# Editing a minibinder against a Pseudomonas DUF1652 protein

The target is a DUF1652 domain-containing protein from Pseudomonas.

Target sequence: MALNHSEIERLFAKHMPICSCQAKSHDDGTTTLRFTHRDTHDTLTLDAMPDGQLQTERSIQRLCLTLEGEFTSLLARRDAPASRHG

Starting minibinder: GRSLVIRFDSELFAYMERKADIARYLAKEGKKDELRKLIESVKEELYKYLSNKYFKPDKKEKGEKYIKVRILYKVILKSFGFEELEKIVKKD

Predicted structure:
Amino acid sequence: MALNHSEIERLFAKHMPICSCQAKSHDDGTTTLRFTHRDTHDTLTLDAMPDGQLQTERSIQRLCLTLEGEFTSLLARRDAPASRHG
Amino acid sequence: GRSLVIRFDSELFAYMERKADIARYLAKEGKKDELRKLIESVKEELYKYLSNKYFKPDKKEKGEKYIKVRILYKVILKSFGFEELEKIVKKD
């Protein structure tokens, strides 16, 4: 059973509340996910994610655990004054 | 803000799905040595694949590309359950 994009967005927001999520499903069996950090407005786009990875809340929860750790760590370290050139 | 785009490969995901099925079977059967070897092989193959896709042999890892490989490696392993399976073989 495949989740629709609204359910996917809701589940990502539930399990990764530091970000908002926009999902766009494609006819080729993939979905593009755009995460926007609520405080910094930085974005992370996961393009062409196979729909099989988005079929259950458990699969989405697993992704959130990994993404939240990497996203927060990555952006927090990059928010220092050294961001003059990105 | 900053923007980072990570693109997935359907052939890589099919490979990972097959290996995850085998790994879950080995875990269920209690075959920890075979499971450990499979996990190490999958991690090594995944890192090699992602590194070849994003890093050339004569280039050092840098900024955005290193971040993409690290995120992809962790996201893929986590989403297929390998980090949880790794805990099973490490408890002993």

Nothing here is measured in a lab: every structure and outcome is a computed prediction.

## 1. What do I6E, R7Y and S79Q do to the starting binder?

Predicted affinity decreases. Two edits sit in the binder's first strand and S79Q in helix 3, but neither version is placed reliably on the target, so contacts cannot explain the result. The starting design remains the running best.

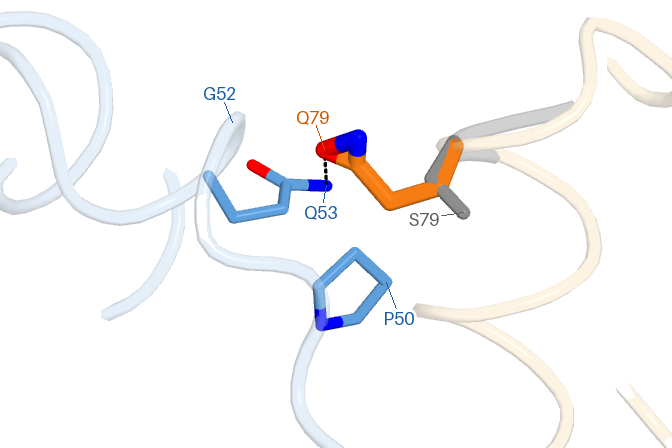
Binder edit S79Q, overlaid near target P50, G52 and Q53, with the old side chain gray, the new one orange and target residues blue. Dashes in these pictures mark polar contacts in a single prediction; the discussion ignores those that don't recur across predictions.

## 2. What about S3E, R7Q and K78Y?

The modelled interface improves, making this the running best. The binder now has a defined position: on its strand, Q7 rests against target D47 and E3 grazes target T43. In helix 3, Y78 hydrogen-bonds to target R62 and lies against R62 and L63. Tyrosine plausibly suits that arginine better than a positively charged lysine does, though its effect is not isolated.

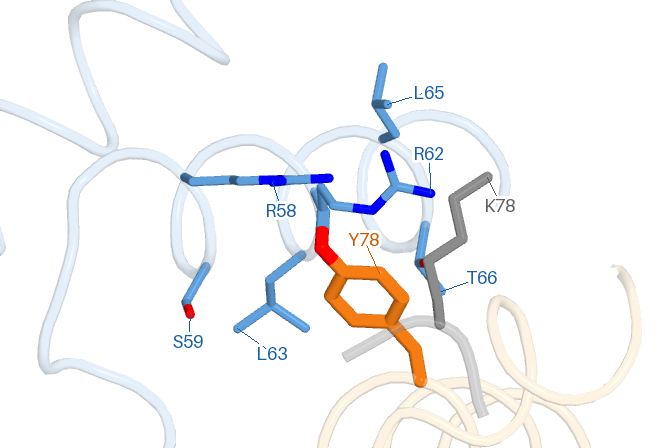
Binder edit K78Y with target R62, L63 and T66.

## 3. How do R2D, I71M and E84Q fare?

The calculation disfavors them, and the binder's placement becomes uncertain. Previously, binder R2 lay against target D42, I71 against target E70, and E84 in helix 4 formed salt bridges with target R58 and R62. Putting an acid beside D42 and neutralizing the arginines' partner could both be costly.

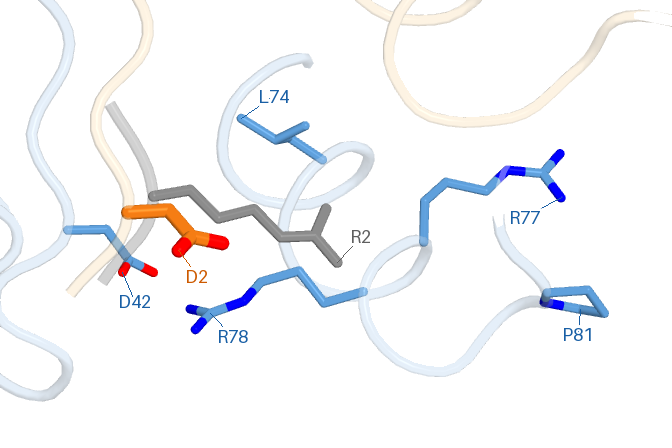
Binder edit R2D with target D42, R77 and R78.

## 4. What follows from F13M, K74R and S79A?

Predicted affinity increases, and all three carry forward. Binder M13 in helix 1 keeps the contact with target P50, while R74 retains the salt bridge to target E70. The smaller A79 loosens its contact with target Q53, and binder Y78 gains a hydrogen bond to the backbone of target S59. No single cause stands out.

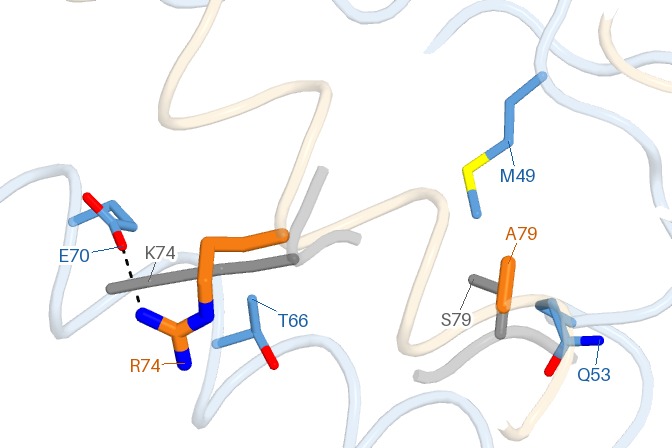
Binder edits K74R and S79A with target Q53, T66 and E70.

## 5. Do G1S, S10Q and V42A make a difference?

They are expected to enhance affinity, and join the running best. Binder Q10 reaches from helix 1 to hydrogen-bond with the backbone of target A48, which serine was perhaps too short to do. Binder S1 settles against target H41, while A42 makes no lasting contact. These gains may outweigh contacts shed by binder F8 and Y78, including the recent bond to target S59.

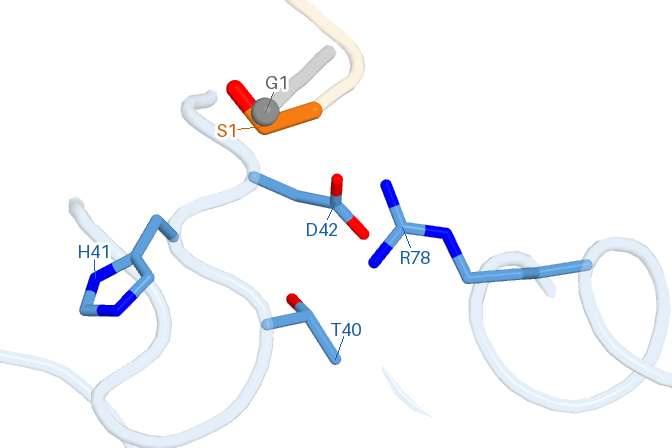
Binder edit G1S with target T40, H41 and D42.

## 6. What happens with R2I, V5T and I71R?

Predicted affinity falls sharply, leaving no dependable model of the complex. In the running best, binder R2 pairs with the target's strand, V5 lies against target T45 and I71 against target E70. Making the last two more polar may spoil their packing, but the three edits cannot be separated here.

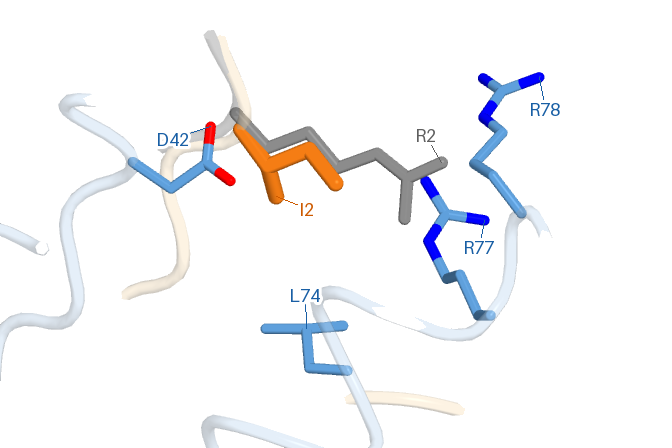
Binder edit R2I with target D42, L74 and R78.

## 7. How does the binder respond to Q7M and F8Q?

The modelled interface deteriorates badly, and the docking becomes unreliable. Methionine cannot reproduce binder Q7's hydrogen bond to target D47. Binder F8, just past the strand, covered target L46, A48 and M49, a nonpolar patch that probably suits glutamine poorly.

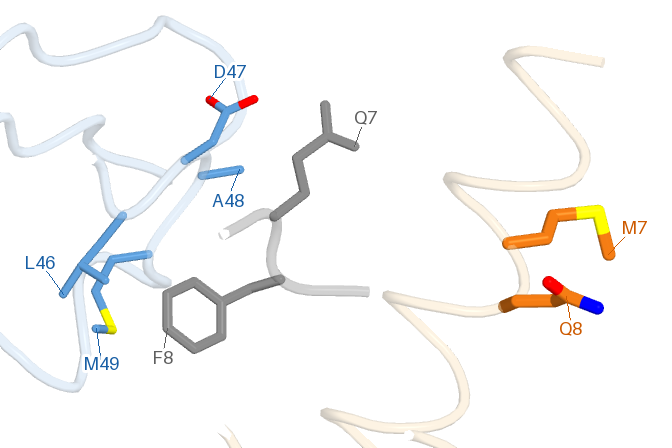
Binder edits F8Q and Q7M, overlaid near target L46, D47, A48 and M49.

## 8. What comes of pairing G81D with E84I?

Predicted affinity is essentially unchanged, so the running best stands. Binder position 84 loses its salt bridge to target R62, while D81 in the preceding loop forms one. The new acid may simply stand in for the old.

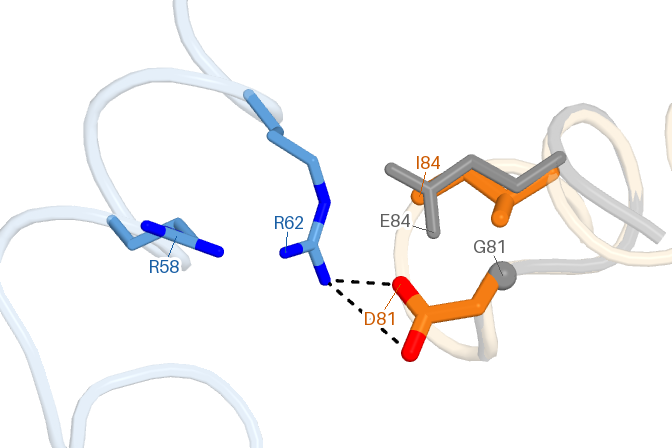
Binder edits E84I and G81D with target R58 and R62.

## 9. What if R2I comes with I6V?

This pair is favored by the calculation and is kept. Both binder residues preserve their backbone hydrogen bonds to the target's strand. V6 still touches target L46, though no longer L44. I2 lies against target D42 and R78 without placing a positive charge beside that arginine, a likely benefit. In hindsight, R2I alone probably does not explain trial 6.

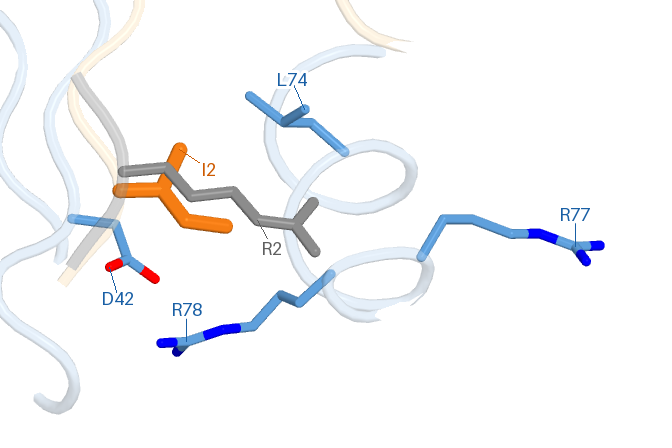
Binder edit R2I with target D42, R77 and R78.

## 10. How does helix 3 take I71H, V75T and Y78L?

The set is expected to reduce affinity greatly, and no convincing placement emerges. Binder I71 had rested on target E70, Y78 on target R62 and T66, and V75 lay near target M49, L63 and L67. Two more polar side chains and the loss of the tyrosine ring could each disturb this face.

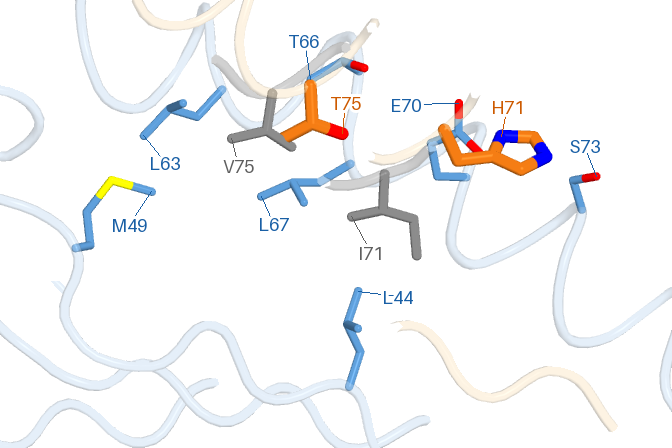
Binder edits I71H and V75T, overlaid near target L63, T66, L67 and E70.

## 11. Where do I71F, A79F and E84I lead?

They lead to a large decrease in predicted affinity. Binder F71 adds a contact with target L74, and F79 one with target L63. However, two salt bridges disappear: binder E84 to target R62, and binder R70 to target E70. The extra nonpolar contact apparently cannot make up for them.

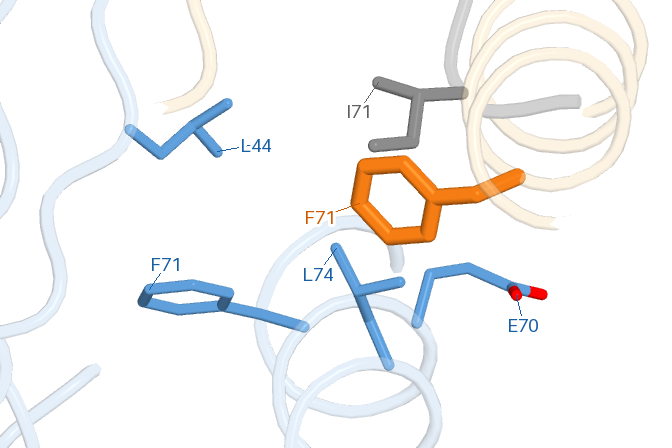
Binder edit I71F with target L44, E70 and L74.

## 12. What is the effect of E3L, M13V and R74Y?

They are strongly disfavored by the calculation, and the binder has no clear position. Binder E3 had only brushed target T43, and M13 touched target P50. R74Y is a reasonable suspect, since tyrosine cannot replace arginine's salt bridge to target E70, but it is not tested alone.

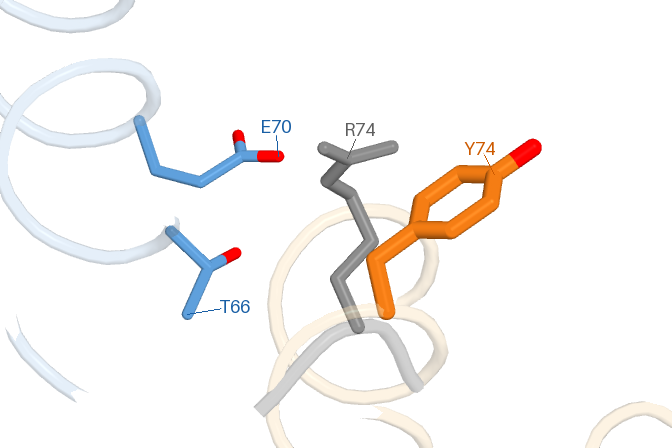
Binder edit R74Y, overlaid near target T66 and E70.

## 13. How do V6I, F8A and R74F play out?

The modelled interface deteriorates markedly, and the binder shifts. Binder A8 loses the phenylalanine's hold on target L46, A48 and M49, while F74 touches target T66 instead of pairing with E70. Binder I6 reaches target M49 but loses its backbone bond to T45. Both the strand and helix 3 seem to give up an anchor.

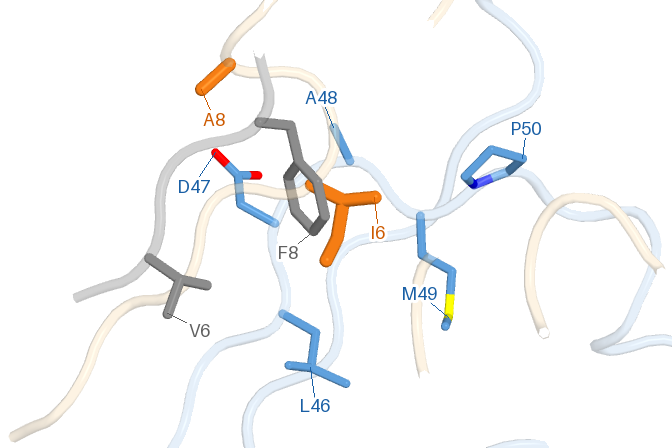
Binder edits V6I and F8A, overlaid near target L46, D47 and M49.

## 14. What do F8V, R70K and V75W bring?

Predicted affinity drops steeply. Binder V8 keeps the backbone bond to target D47 but no longer reaches L46. Binder K70 still pairs with target E70, yet sits near the like-charged target R77. Binder W75 gains contacts with target M49, P50, Q53 and L63, though its bulk may crowd the interface.

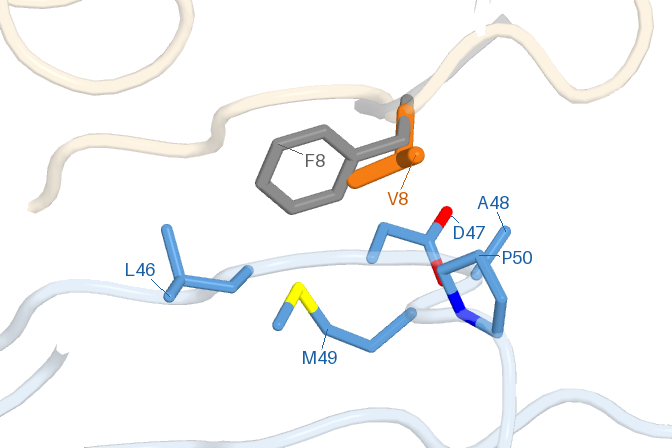
Binder edit F8V with target L46, A48, M49 and P50.

## 15. What about Q7K, E17K and I67E?

Together they are expected to enhance affinity, and become part of the running best. In helix 3, binder position 67 trades a nonpolar contact with target L74 for a salt bridge to target R77, the most visible explanation. Binder K7 stays against target D47, where its charge may help, and K17 has no lasting target contact.

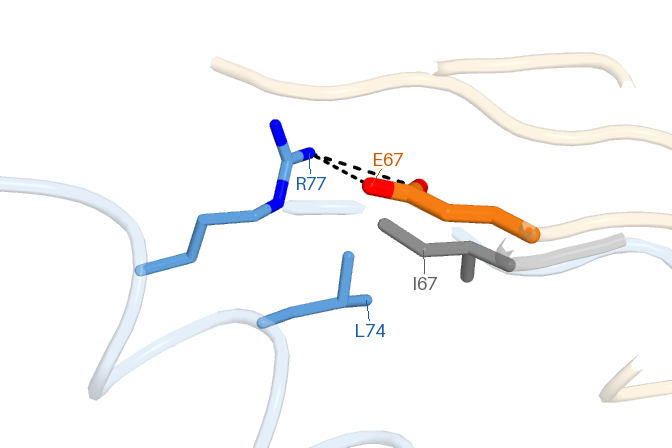
Binder edit I67E with target L74 and R77.

## 16. How do K7A, Y78H and E84A compare?

Predicted affinity decreases. Binder A7 hardly reaches target D47, and A84 gives up the salt bridges to target R58 and R62. Binder H78 hydrogen-bonds to target T66 and touches R62, but leaves L65. Binder E67 also ends up near the like-charged target E70. Poorer charge matching may account for the decline.

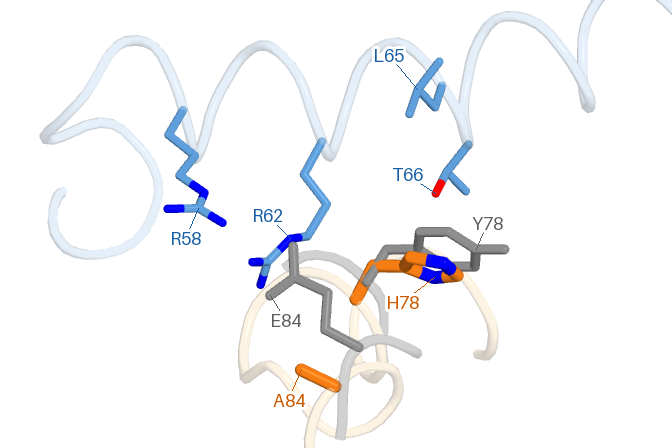
Binder edits Y78H and E84A with target R58, R62, L65 and T66.

## 17. What happens with K56G and I71R?

The modelled interface deteriorates severely. Binder R71 gains a hydrogen bond to target S73, but the binder shifts: its E67 and R70 lose their salt bridges, and its Q10 lets go of target A48. Arginine may fit poorly here, although glycine could also loosen the binder loop at position 56, which makes no steady contact.

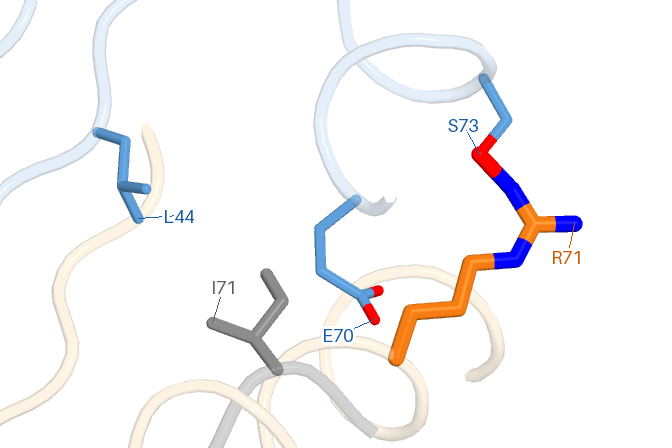
Binder edit I71R with target L44, E70 and S73.

## What does this target want from a binder?

The best design overall comes from trial 15, with a confidently modelled interface and predicted affinity far above the start. It carries G1S, R2I, S3E, I6V, R7K, S10Q, F13M, E17K, V42A, I67E, K74R, K78Y and S79A.

Final sequence: SIELVVKFDQELMAYMKRKADIARYLAKEGKKDELRKLIESAKEELYKYLSNKYFKPDKKEKGEKYEKVRILYRVILYAFGFEELEKIVKKD

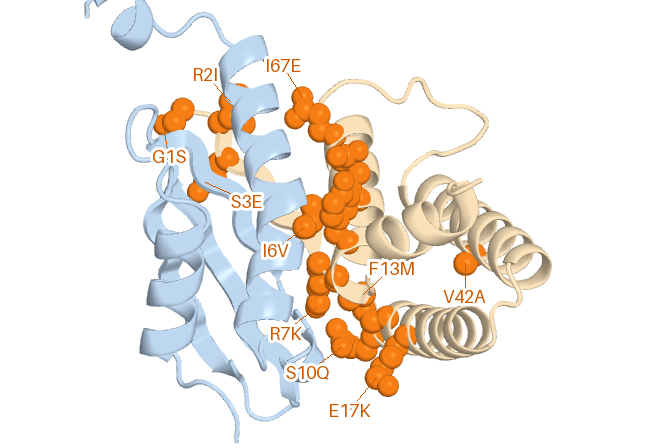
The final complex, with the target pale blue, the binder pale orange and side chains that differ from the start as orange spheres.

The predictions favor a binder strand that pairs backbone to backbone with target T43, T45 and D47, carrying nonpolar side chains at binder positions 2, 4, 5 and 6. Just beyond it, they favor phenylalanine at 8 over target L46, A48 and M49, and a hydrogen-bonding glutamine at 10.

Along the target's helices, they favor complementary charges: binder R70 and R74 for target E70, binder E67 for target R77, and an acid at or near binder position 84 for target R58 and R62. Binder I71, Y78, A79 and F80 supply the packing between them.

Because edits always come in groups, these preferences are inferences. Still, the calculation disfavors every set that replaces binder F8, I71 or V75, or removes the charge at 74 or 84 without a substitute. Avoid adding bulk or a new hydrogen bond at the expense of the modelled strand pairing and salt bridges.